Client: The target is a plasmid stabilization protein from Alteromonas, possibly just one domain of it.

Its sequence is: MSNLTSYLLSKDAENDIREVVRYTLKNWGEKQVKLYRSALRNQFDKIGTNEVVCKYYSKTLPSVKFTIVKEHFIFYISPPNEKPIIIAVLHKSRDMVRHLSSRSKGTLY

My starting nanobody is: QVQLQESGGGLVQAGGSLRLSCAASGSVSSDDIWTWYRQAPGKQREWVATMLSEDLIVYASSVEGRFTLSRDNAKNTVYLQMNSLKPEDTAVYYCNLSKNPSGYWGQGTQVTVSS

Co-folded model of the target and the binder:
């Protein structure tokens, strides 16, 4: 495993990215997959170098930040002096409160 | 000012289980973030799991499904239940408490998984 990136991905975020790729490939083909992956990677890199304009998700989860790429929110946290951790990549139409909460409980599948 | 103490490490055979504890002395609030990291000899420190709240816990892919993070608010303690342990899990495990902008670290507890 390489730690060449300035950010980390949780398992859930990895799964989210795979779903974005799968959906994009099925509906729009390889060219759109490459463009979308590049856009995500670029935004992840900006998160890692603290170059994004972020918003805070909720007062009940004050450490959770988000930014947007195309039709998706990227949720992340920035522990002090540590690499930020991407925790979710969710489509804008999703109920984000319920979806994030179900992941915490989703480790109980 | 917070001090953290990890405990519960030890030697265990592959496939076994251990439960690590991280107890905080001092002020802890519900907004504080608990994280476990680990470091094997000669490797960079690796993120393991973070508790953002009782309802939102995130894991590294290397441990997901095998490790469970929980807490006891009455004792200001978090637990890392480690099941199905593998030799690759051998490391010193460090607890971190993030009280933005500051982070506090424990001294670590050794986990050794024999094959």
């Amino acid at each position: 495993m390489s730690n060449l990136t300035s950010y980390l991905l949780s398992k859930d975020a990895e799964n989210d990215i795979r779903e974005v790729v799968r959906y994009t490939l099925k509906n729009w083909g390889e060219k759109q997959v490459k463009l979308y992956r590049s856009a995500l990677r670029n935004q992840f890199d900006k998160i890692g170098t603290n170059e994004v304009v972020c918003k805070y998700y909720s007062k009940t989860l004050p450490s959770v930040k988000f930014t947007i790429v195309k039709e998706h929110f990227i949720f992340y946290i920035s522990p002090p002096n540590e690499k930020p951790i991407i925790i979710a990549v969710l489509h804008k139409s999703r109920d984000m409160v319920r979806h994030l909460s179900s992941r915490s409980k989703g480790t109980l599948y | 000012q917070v001090q953290l103490q990890e405990s519960g490490g030890g030697l265990v055979q592959a496939g076994g289980s251990l439960r690590l504890s991280c107890a905080a002395s001092g002020s802890v609030s519900s907004d504080d973030i608990w994280t476990w990291y680990r470091q094997a000899p000669g490797k960079q420190r690796e993120w393991v799991a973070t508790m953002l709240s009782e309802d939102l816990i995130v894991y590294a892919s290397s441990v997901e499904g095998r490790f469970t993070l929980s807490r006891d608010n009455a004792k200001n303690t978090v637990y890392l239940q480690m099941n199905s342990l593998k030799p690759e899990d051998t490391a010193v495990y460090y607890c971190n408490l993030s009280k933005n902008p500051s982070g506090y670290w424990g001294q670590g507890t050794q986990v050794t998984v024999s094959s």

Where does it sit?

Consultant: Numbering each chain sequentially, the site spans target loops around Ser10, Pro62 and Pro80, strand residues Ile77, Ile85 and Ile87, and a helix around Ser104. All structures and binding changes here come from computed predictions, not measurements.

Client: Where does the nanobody variant with S53V and G103W stand against the starting baseline?

Consultant: About level in predicted binding, so neither change stays. In CDR2, Val53 packs against target Leu61, which serine only grazes. In CDR3, Trp103 rests on target Pro80 and Asn81, where glycine merely brushes Pro80. Binder Leu56 loses its backbone hydrogen bond to target Ser104, perhaps offsetting the added packing.

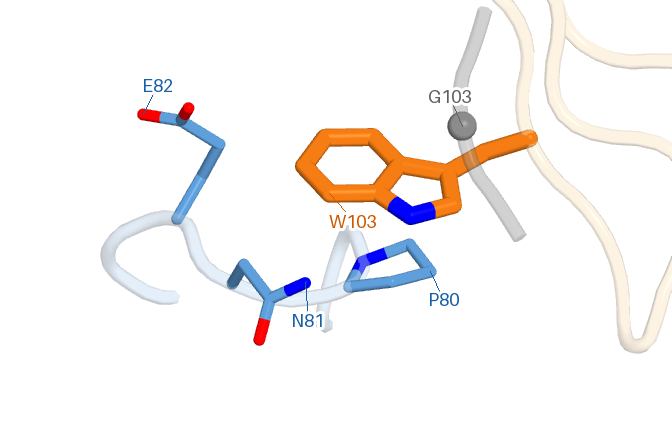
G103W beside target Pro80, Asn81 and Glu82, with the old side chain gray, the new one orange and target residues blue. Only one of the repeated predictions is pictured each time, with dashes for its possible hydrogen bonds; the text follows the consensus of the predictions, so the two can differ.

Client: Could S53A cost the binder some grip?

Consultant: Yes, the predicted grip loosens. Alanine lacks serine's hydroxyl, but both only skim target Leu61, so the contacts leave this unexplained.

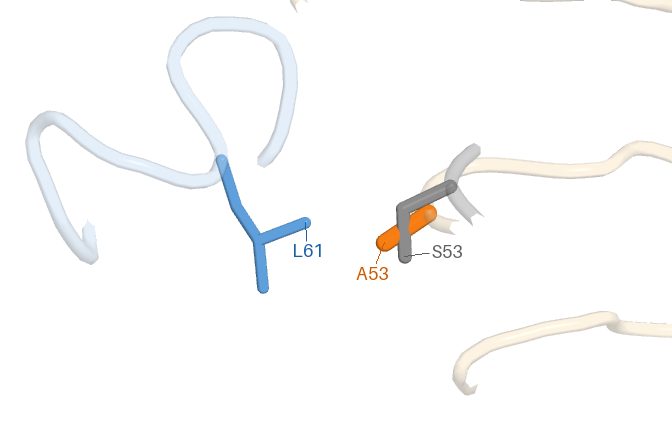
S53A beside target Leu61.

Client: Does the S102T variant retain less affinity than the baseline?

Consultant: No, it is predicted to hold more and becomes the baseline. Either CDR3 residue hardly reaches target Pro80, but framework Gln44 gains contact with target Asn3. Threonine's extra methyl may act indirectly, by shaping the loop.

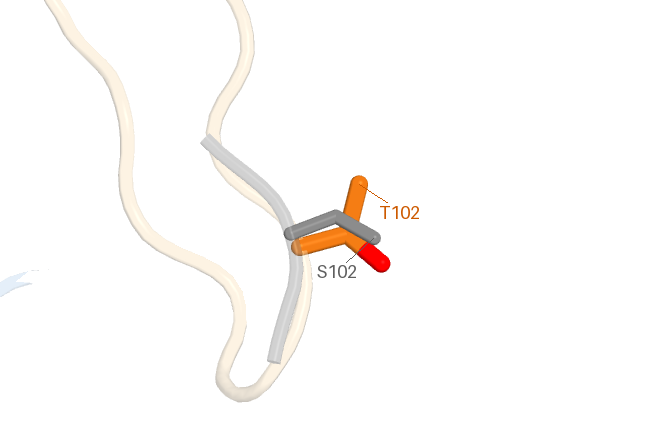
S102T, with no target residue near enough to draw.

Client: Should I expect D31E to leave binding intact?

Consultant: Expect it to weaken. Asp31 in CDR1 lies against target Pro62, whereas glutamate finds no lasting contact, and binder Gln44 loses target Asn3. The charge is the same, so the extra length probably fits poorly.

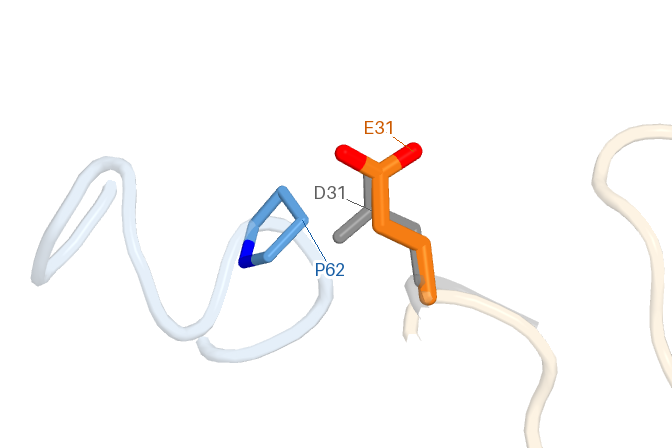
D31E near target Pro62.

Client: Where do L52Y and G103P together leave us?

Consultant: Far behind in predicted binding, with no reliable placement on the target. In the baseline, Leu52 in CDR2 packs against target Ile77. Tyrosine may crowd that spot, or proline may bend CDR3 unfavorably; the pair cannot tell us which.

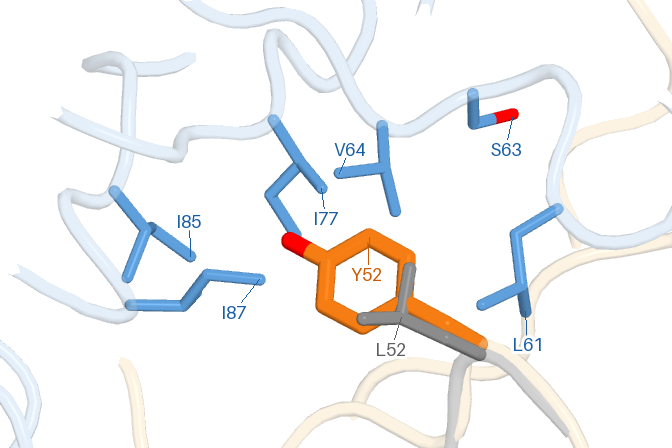
L52Y laid onto the earlier pose, near target Val64, Ile77 and Ile87.

Client: Could D55N with T102Q loosen the grip?

Consultant: Yes, the modelled grip slackens. Asn55 in CDR2 keeps the backbone hydrogen bond to target Ser104, and Gln102, like threonine, scarcely meets target Pro80. One change removes a charge and the other a branched side chain, but the contacts reveal no cause.

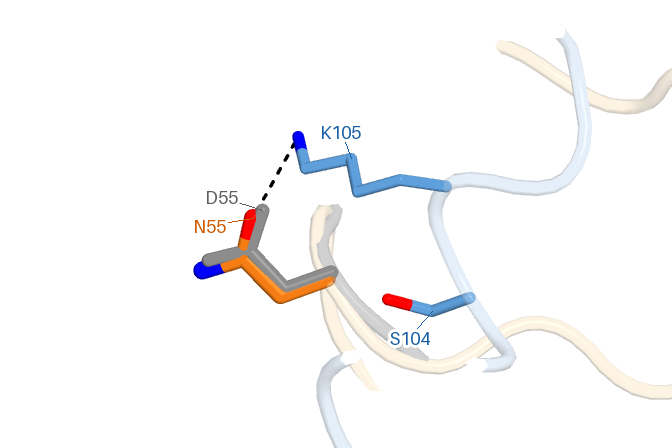
D55N beside target Ser104 and Lys105.

Client: Does the variant with D31N and I33L retain less affinity?

Consultant: No, predicted affinity rises, and both changes join the baseline. These CDR1 residues keep their partners, Asn31 against target Pro62 and Leu33 against target Ser63. Removing a charge or shifting a branch may refine the fit at similar size, though neither earns credit alone.

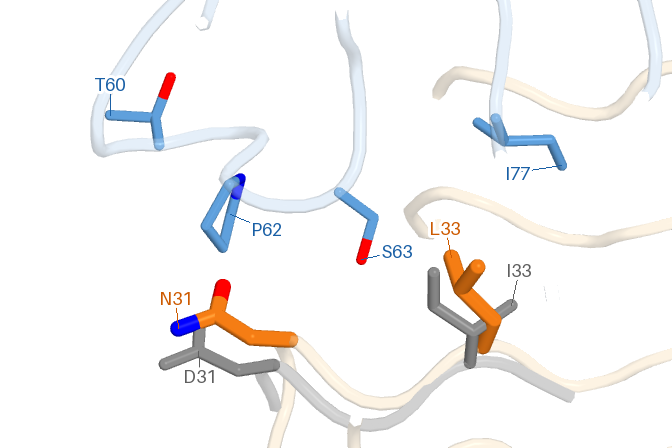
D31N and I33L beside target Pro62 and Ser63.

Client: Should I expect E54R to alter binding?

Consultant: Predicted binding is essentially intact, and Glu54 stays. Glutamate grazes target Ser104, and arginine grazes target Lys105. This CDR2 position probably tolerates charge reversal because it lies at the rim.

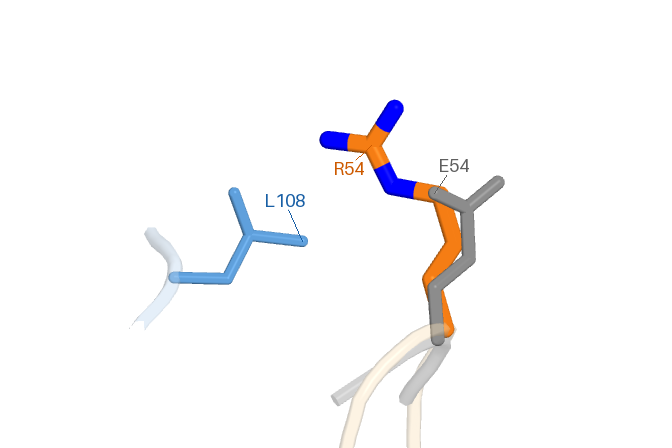
E54R near target Leu108.

Client: How does L52T with S98D compare with the baseline?

Consultant: It is predicted to fall far behind, and its position on the target is uncertain. Threonine offers target Ile77 less hydrophobic surface than leucine, while aspartate puts a charge where CDR3's Ser98 meets target Pro80. Either could be responsible.

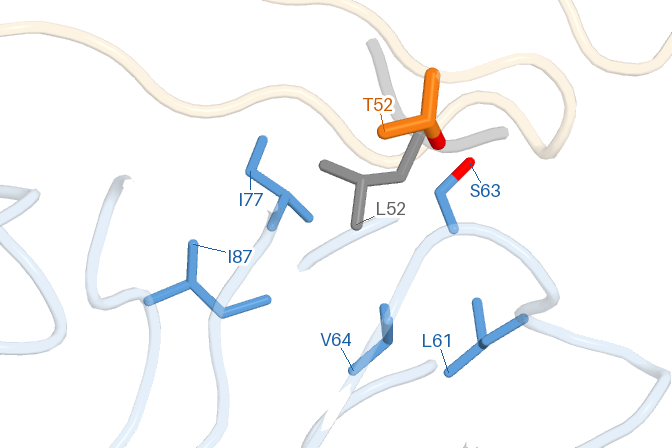
L52T near target Leu61, Ile77 and Ile87.

Client: Could T50Y cost some grip?

Consultant: Yes, the predicted grip loosens sharply, and no dependable pose emerges. Thr50 in CDR2 sits against target Ile77, probably with too little room for an aromatic ring.

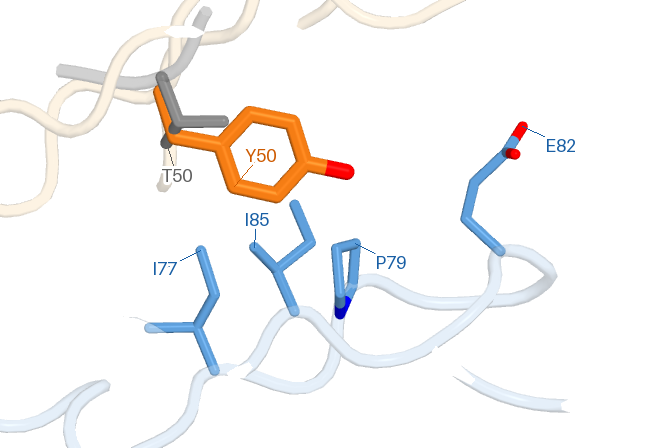
T50Y near target Ile77, Pro79 and Ile85.

Client: Does the variant with P101D and G103K retain less affinity?

Consultant: Yes, far less is predicted. Asp101, like proline, only brushes target Pro80. Lys103 packs against that residue, hydrogen bonds to its backbone and forms a salt bridge with target Glu82. However, binder Ser98 loses Pro80 and framework Trp105 loses Glu82. Lysine may displace useful contacts, and removing proline may also relax CDR3.

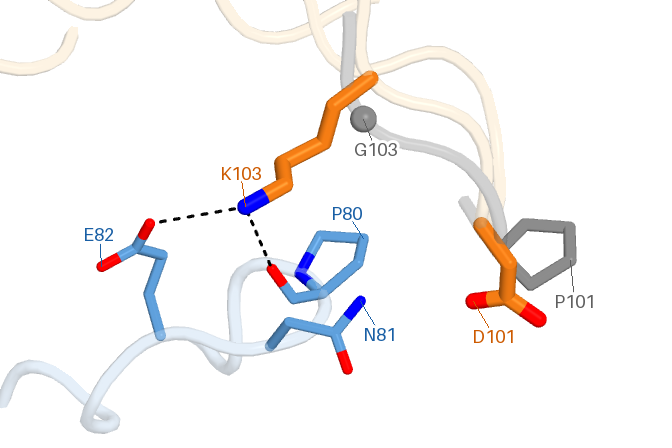
G103K and P101D near target Pro80, Asn81 and Glu82.

Client: Should I expect T50Y with D55E to leave binding intact?

Consultant: Expect a large decline, with no trustworthy pose. Baseline Asp55 has a backbone hydrogen bond to target Ser104 and packs against target Lys105, forming a salt bridge. Glutamate might disturb that, but T50Y alone gives a similar prediction, so we learn little about D55E.

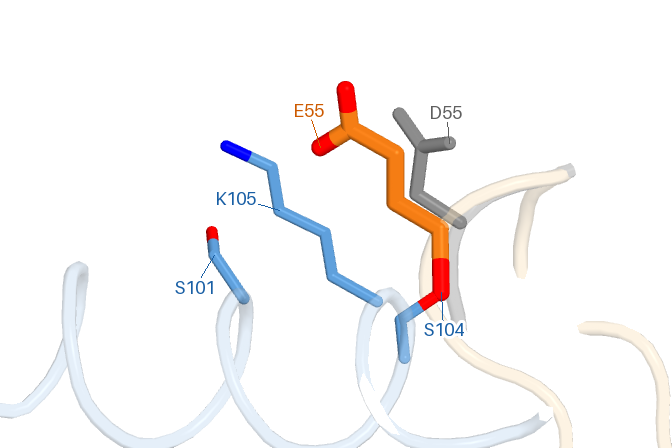
D55E near target Ser104 and Lys105.

Client: Where does the I57S variant stand?

Consultant: Roughly level in predicted binding, so Ile57 remains. Shrinking this CDR2 residue leaves it without a stable target contact, and both it and binder Leu56 lose backbone hydrogen bonds to target Ser104. Those bonds appear dispensable here.

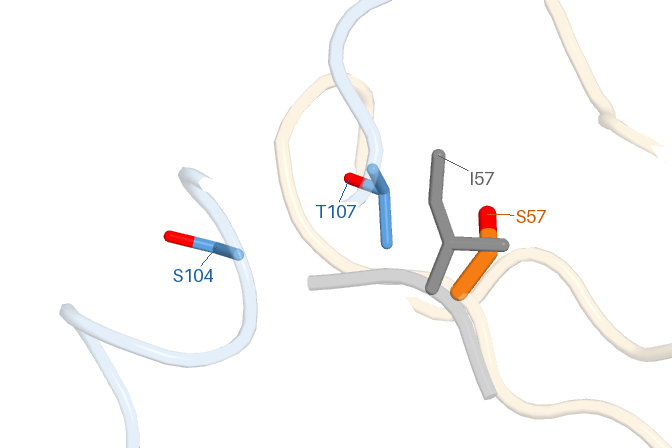
I57S near target Ser104 and Thr107.

Client: Could L56M with G103K cost some grip?

Consultant: Yes, the computed grip weakens. Met56 in CDR2 preserves leucine's packing on target Leu61 and Leu100 and its bond to Ser104. Lys103 again engages target Pro80 and Glu82 while binder Ser98 and Trp105 lose them. That recurring trade casts suspicion on lysine, although it never appears alone.

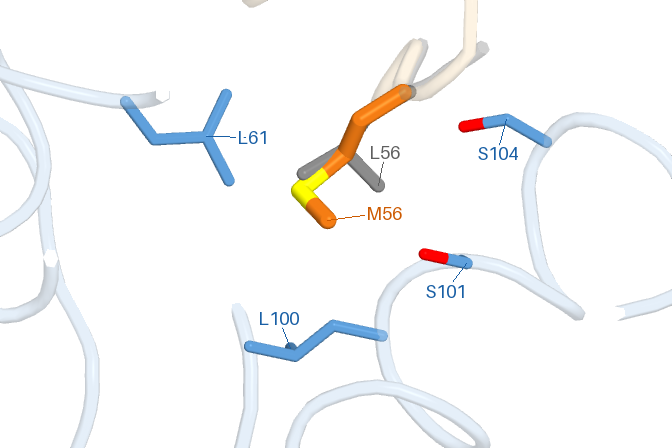
L56M beside target Leu61, Leu100 and Ser104.

Client: Does the variant with L52I and L56Y retain less affinity?

Consultant: No, it is predicted to hold more, and both changes enter the baseline. Ile52 keeps target Ile77 and adds Ile87. Tyr56 keeps target Leu61 and Leu100, adds packing on Ile87, Arg103 and Ser104, and bonds backbone to backbone with Ser104, though binder Asp55 loses its own bond there. Together they probably fill this largely hydrophobic patch more completely.

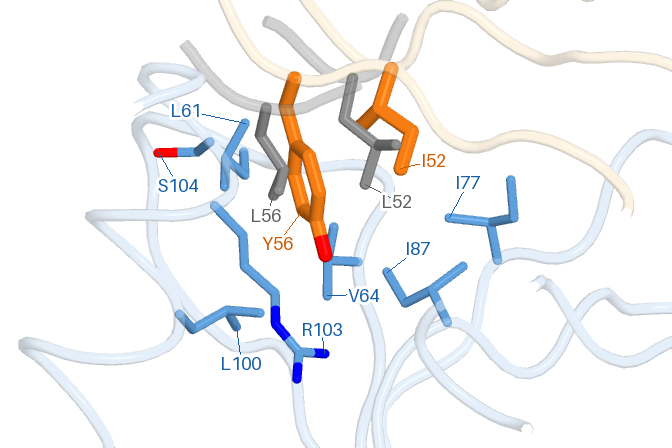
L56Y and L52I among target Leu61, Ile77, Ile87, Leu100, Arg103 and Ser104.

Client: Should I expect N31D with D55S to change binding?

Consultant: Expect about the same, so neither is kept. Asp31 retains target Pro62 and adds a backbone hydrogen bond to Ser63. Ser55 trades aspartate's packing and backbone bond with target Lys105 for similar contacts with Ser104. These small polar residues may be interchangeable here, or their effects may cancel.

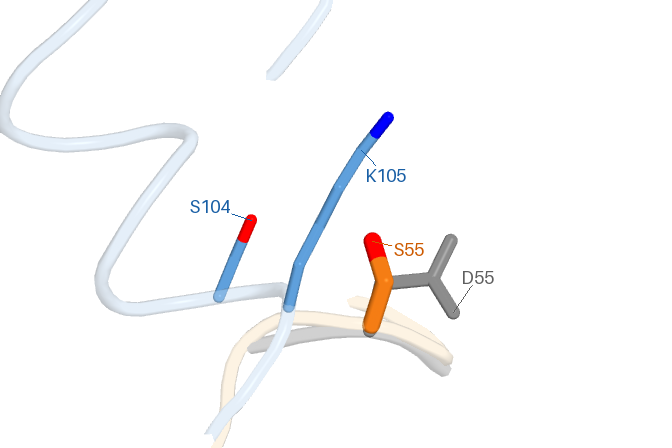
D55S beside target Ser104 and Lys105.

Client: Where does Y56L with P101W stand?

Consultant: Far behind in predicted binding, and in a different pose. Leu56 leaves tyrosine's patch for target Ser10. Where proline skims target Pro80, Trp101 instead lies against target Tyr57, Phe75, Ile87, Ala88, Leu90 and Met96, with a backbone hydrogen bond to Tyr57. Earlier Leu56 designs hold the original pose, so the large ring may be drawing the binder elsewhere.

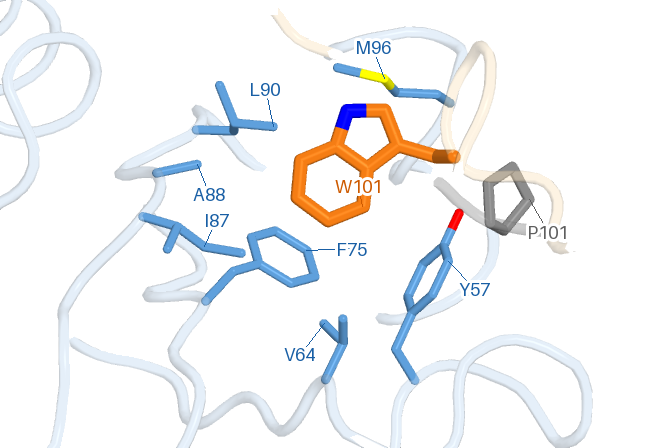
P101W with the old binder laid onto the new pose, near target Tyr57, Phe75, Ile87 and Met96.

Client: Which design is best overall?

Consultant: The one carrying D31N, I33L, L52I, L56Y and S102T. Its predicted binding is far better than the start's, with a confidently modelled interface.

Its sequence is: QVQLQESGGGLVQAGGSLRLSCAASGSVSSNDLWTWYRQAPGKQREWVATMISEDYIVYASSVEGRFTLSRDNAKNTVYLQMNSLKPEDTAVYYCNLSKNPTGYWGQGTQVTVSS

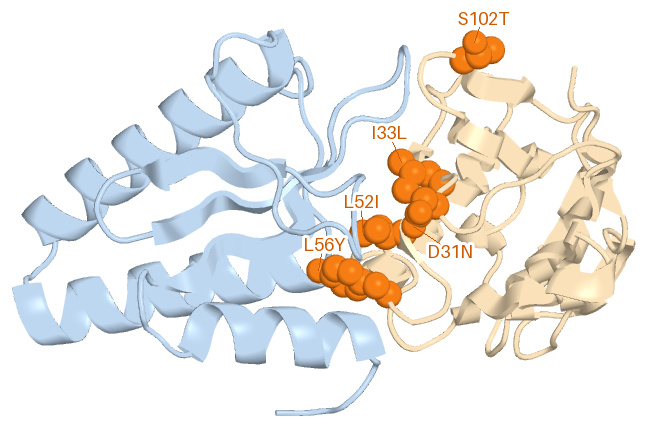
The final complex, with the target pale blue, the binder pale orange and side chains that differ from the start as orange spheres.

Client: What does this target want from a binder?

Consultant: The predictions favor close hydrophobic packing from CDR2: compact Thr50 against target Ile77, branched Ile52 and Val58 against Ile87, and aromatic Tyr56 between Leu61 and the helix. In CDR1, they favor short, polar Asn31 with aliphatic Leu33 along target Pro62 and Ser63. In CDR3, they favor Thr102, with small Ser98 against target Pro80.

The framework contributes too, although it is never varied. Binder Trp47 covers target Leu8, Ser10 and Ile85, while Tyr37, Trp105 and a salt bridge from Arg45 engage target Glu82.

Binder positions 54 and 57 appear tolerant. The predictions discourage Tyr50, Glu31 and Ala53 and, less certainly because they come in pairs, Tyr52, Thr52, Lys103 and replacing Pro101. Above all, they favor added contacts that preserve the existing ones and the pose.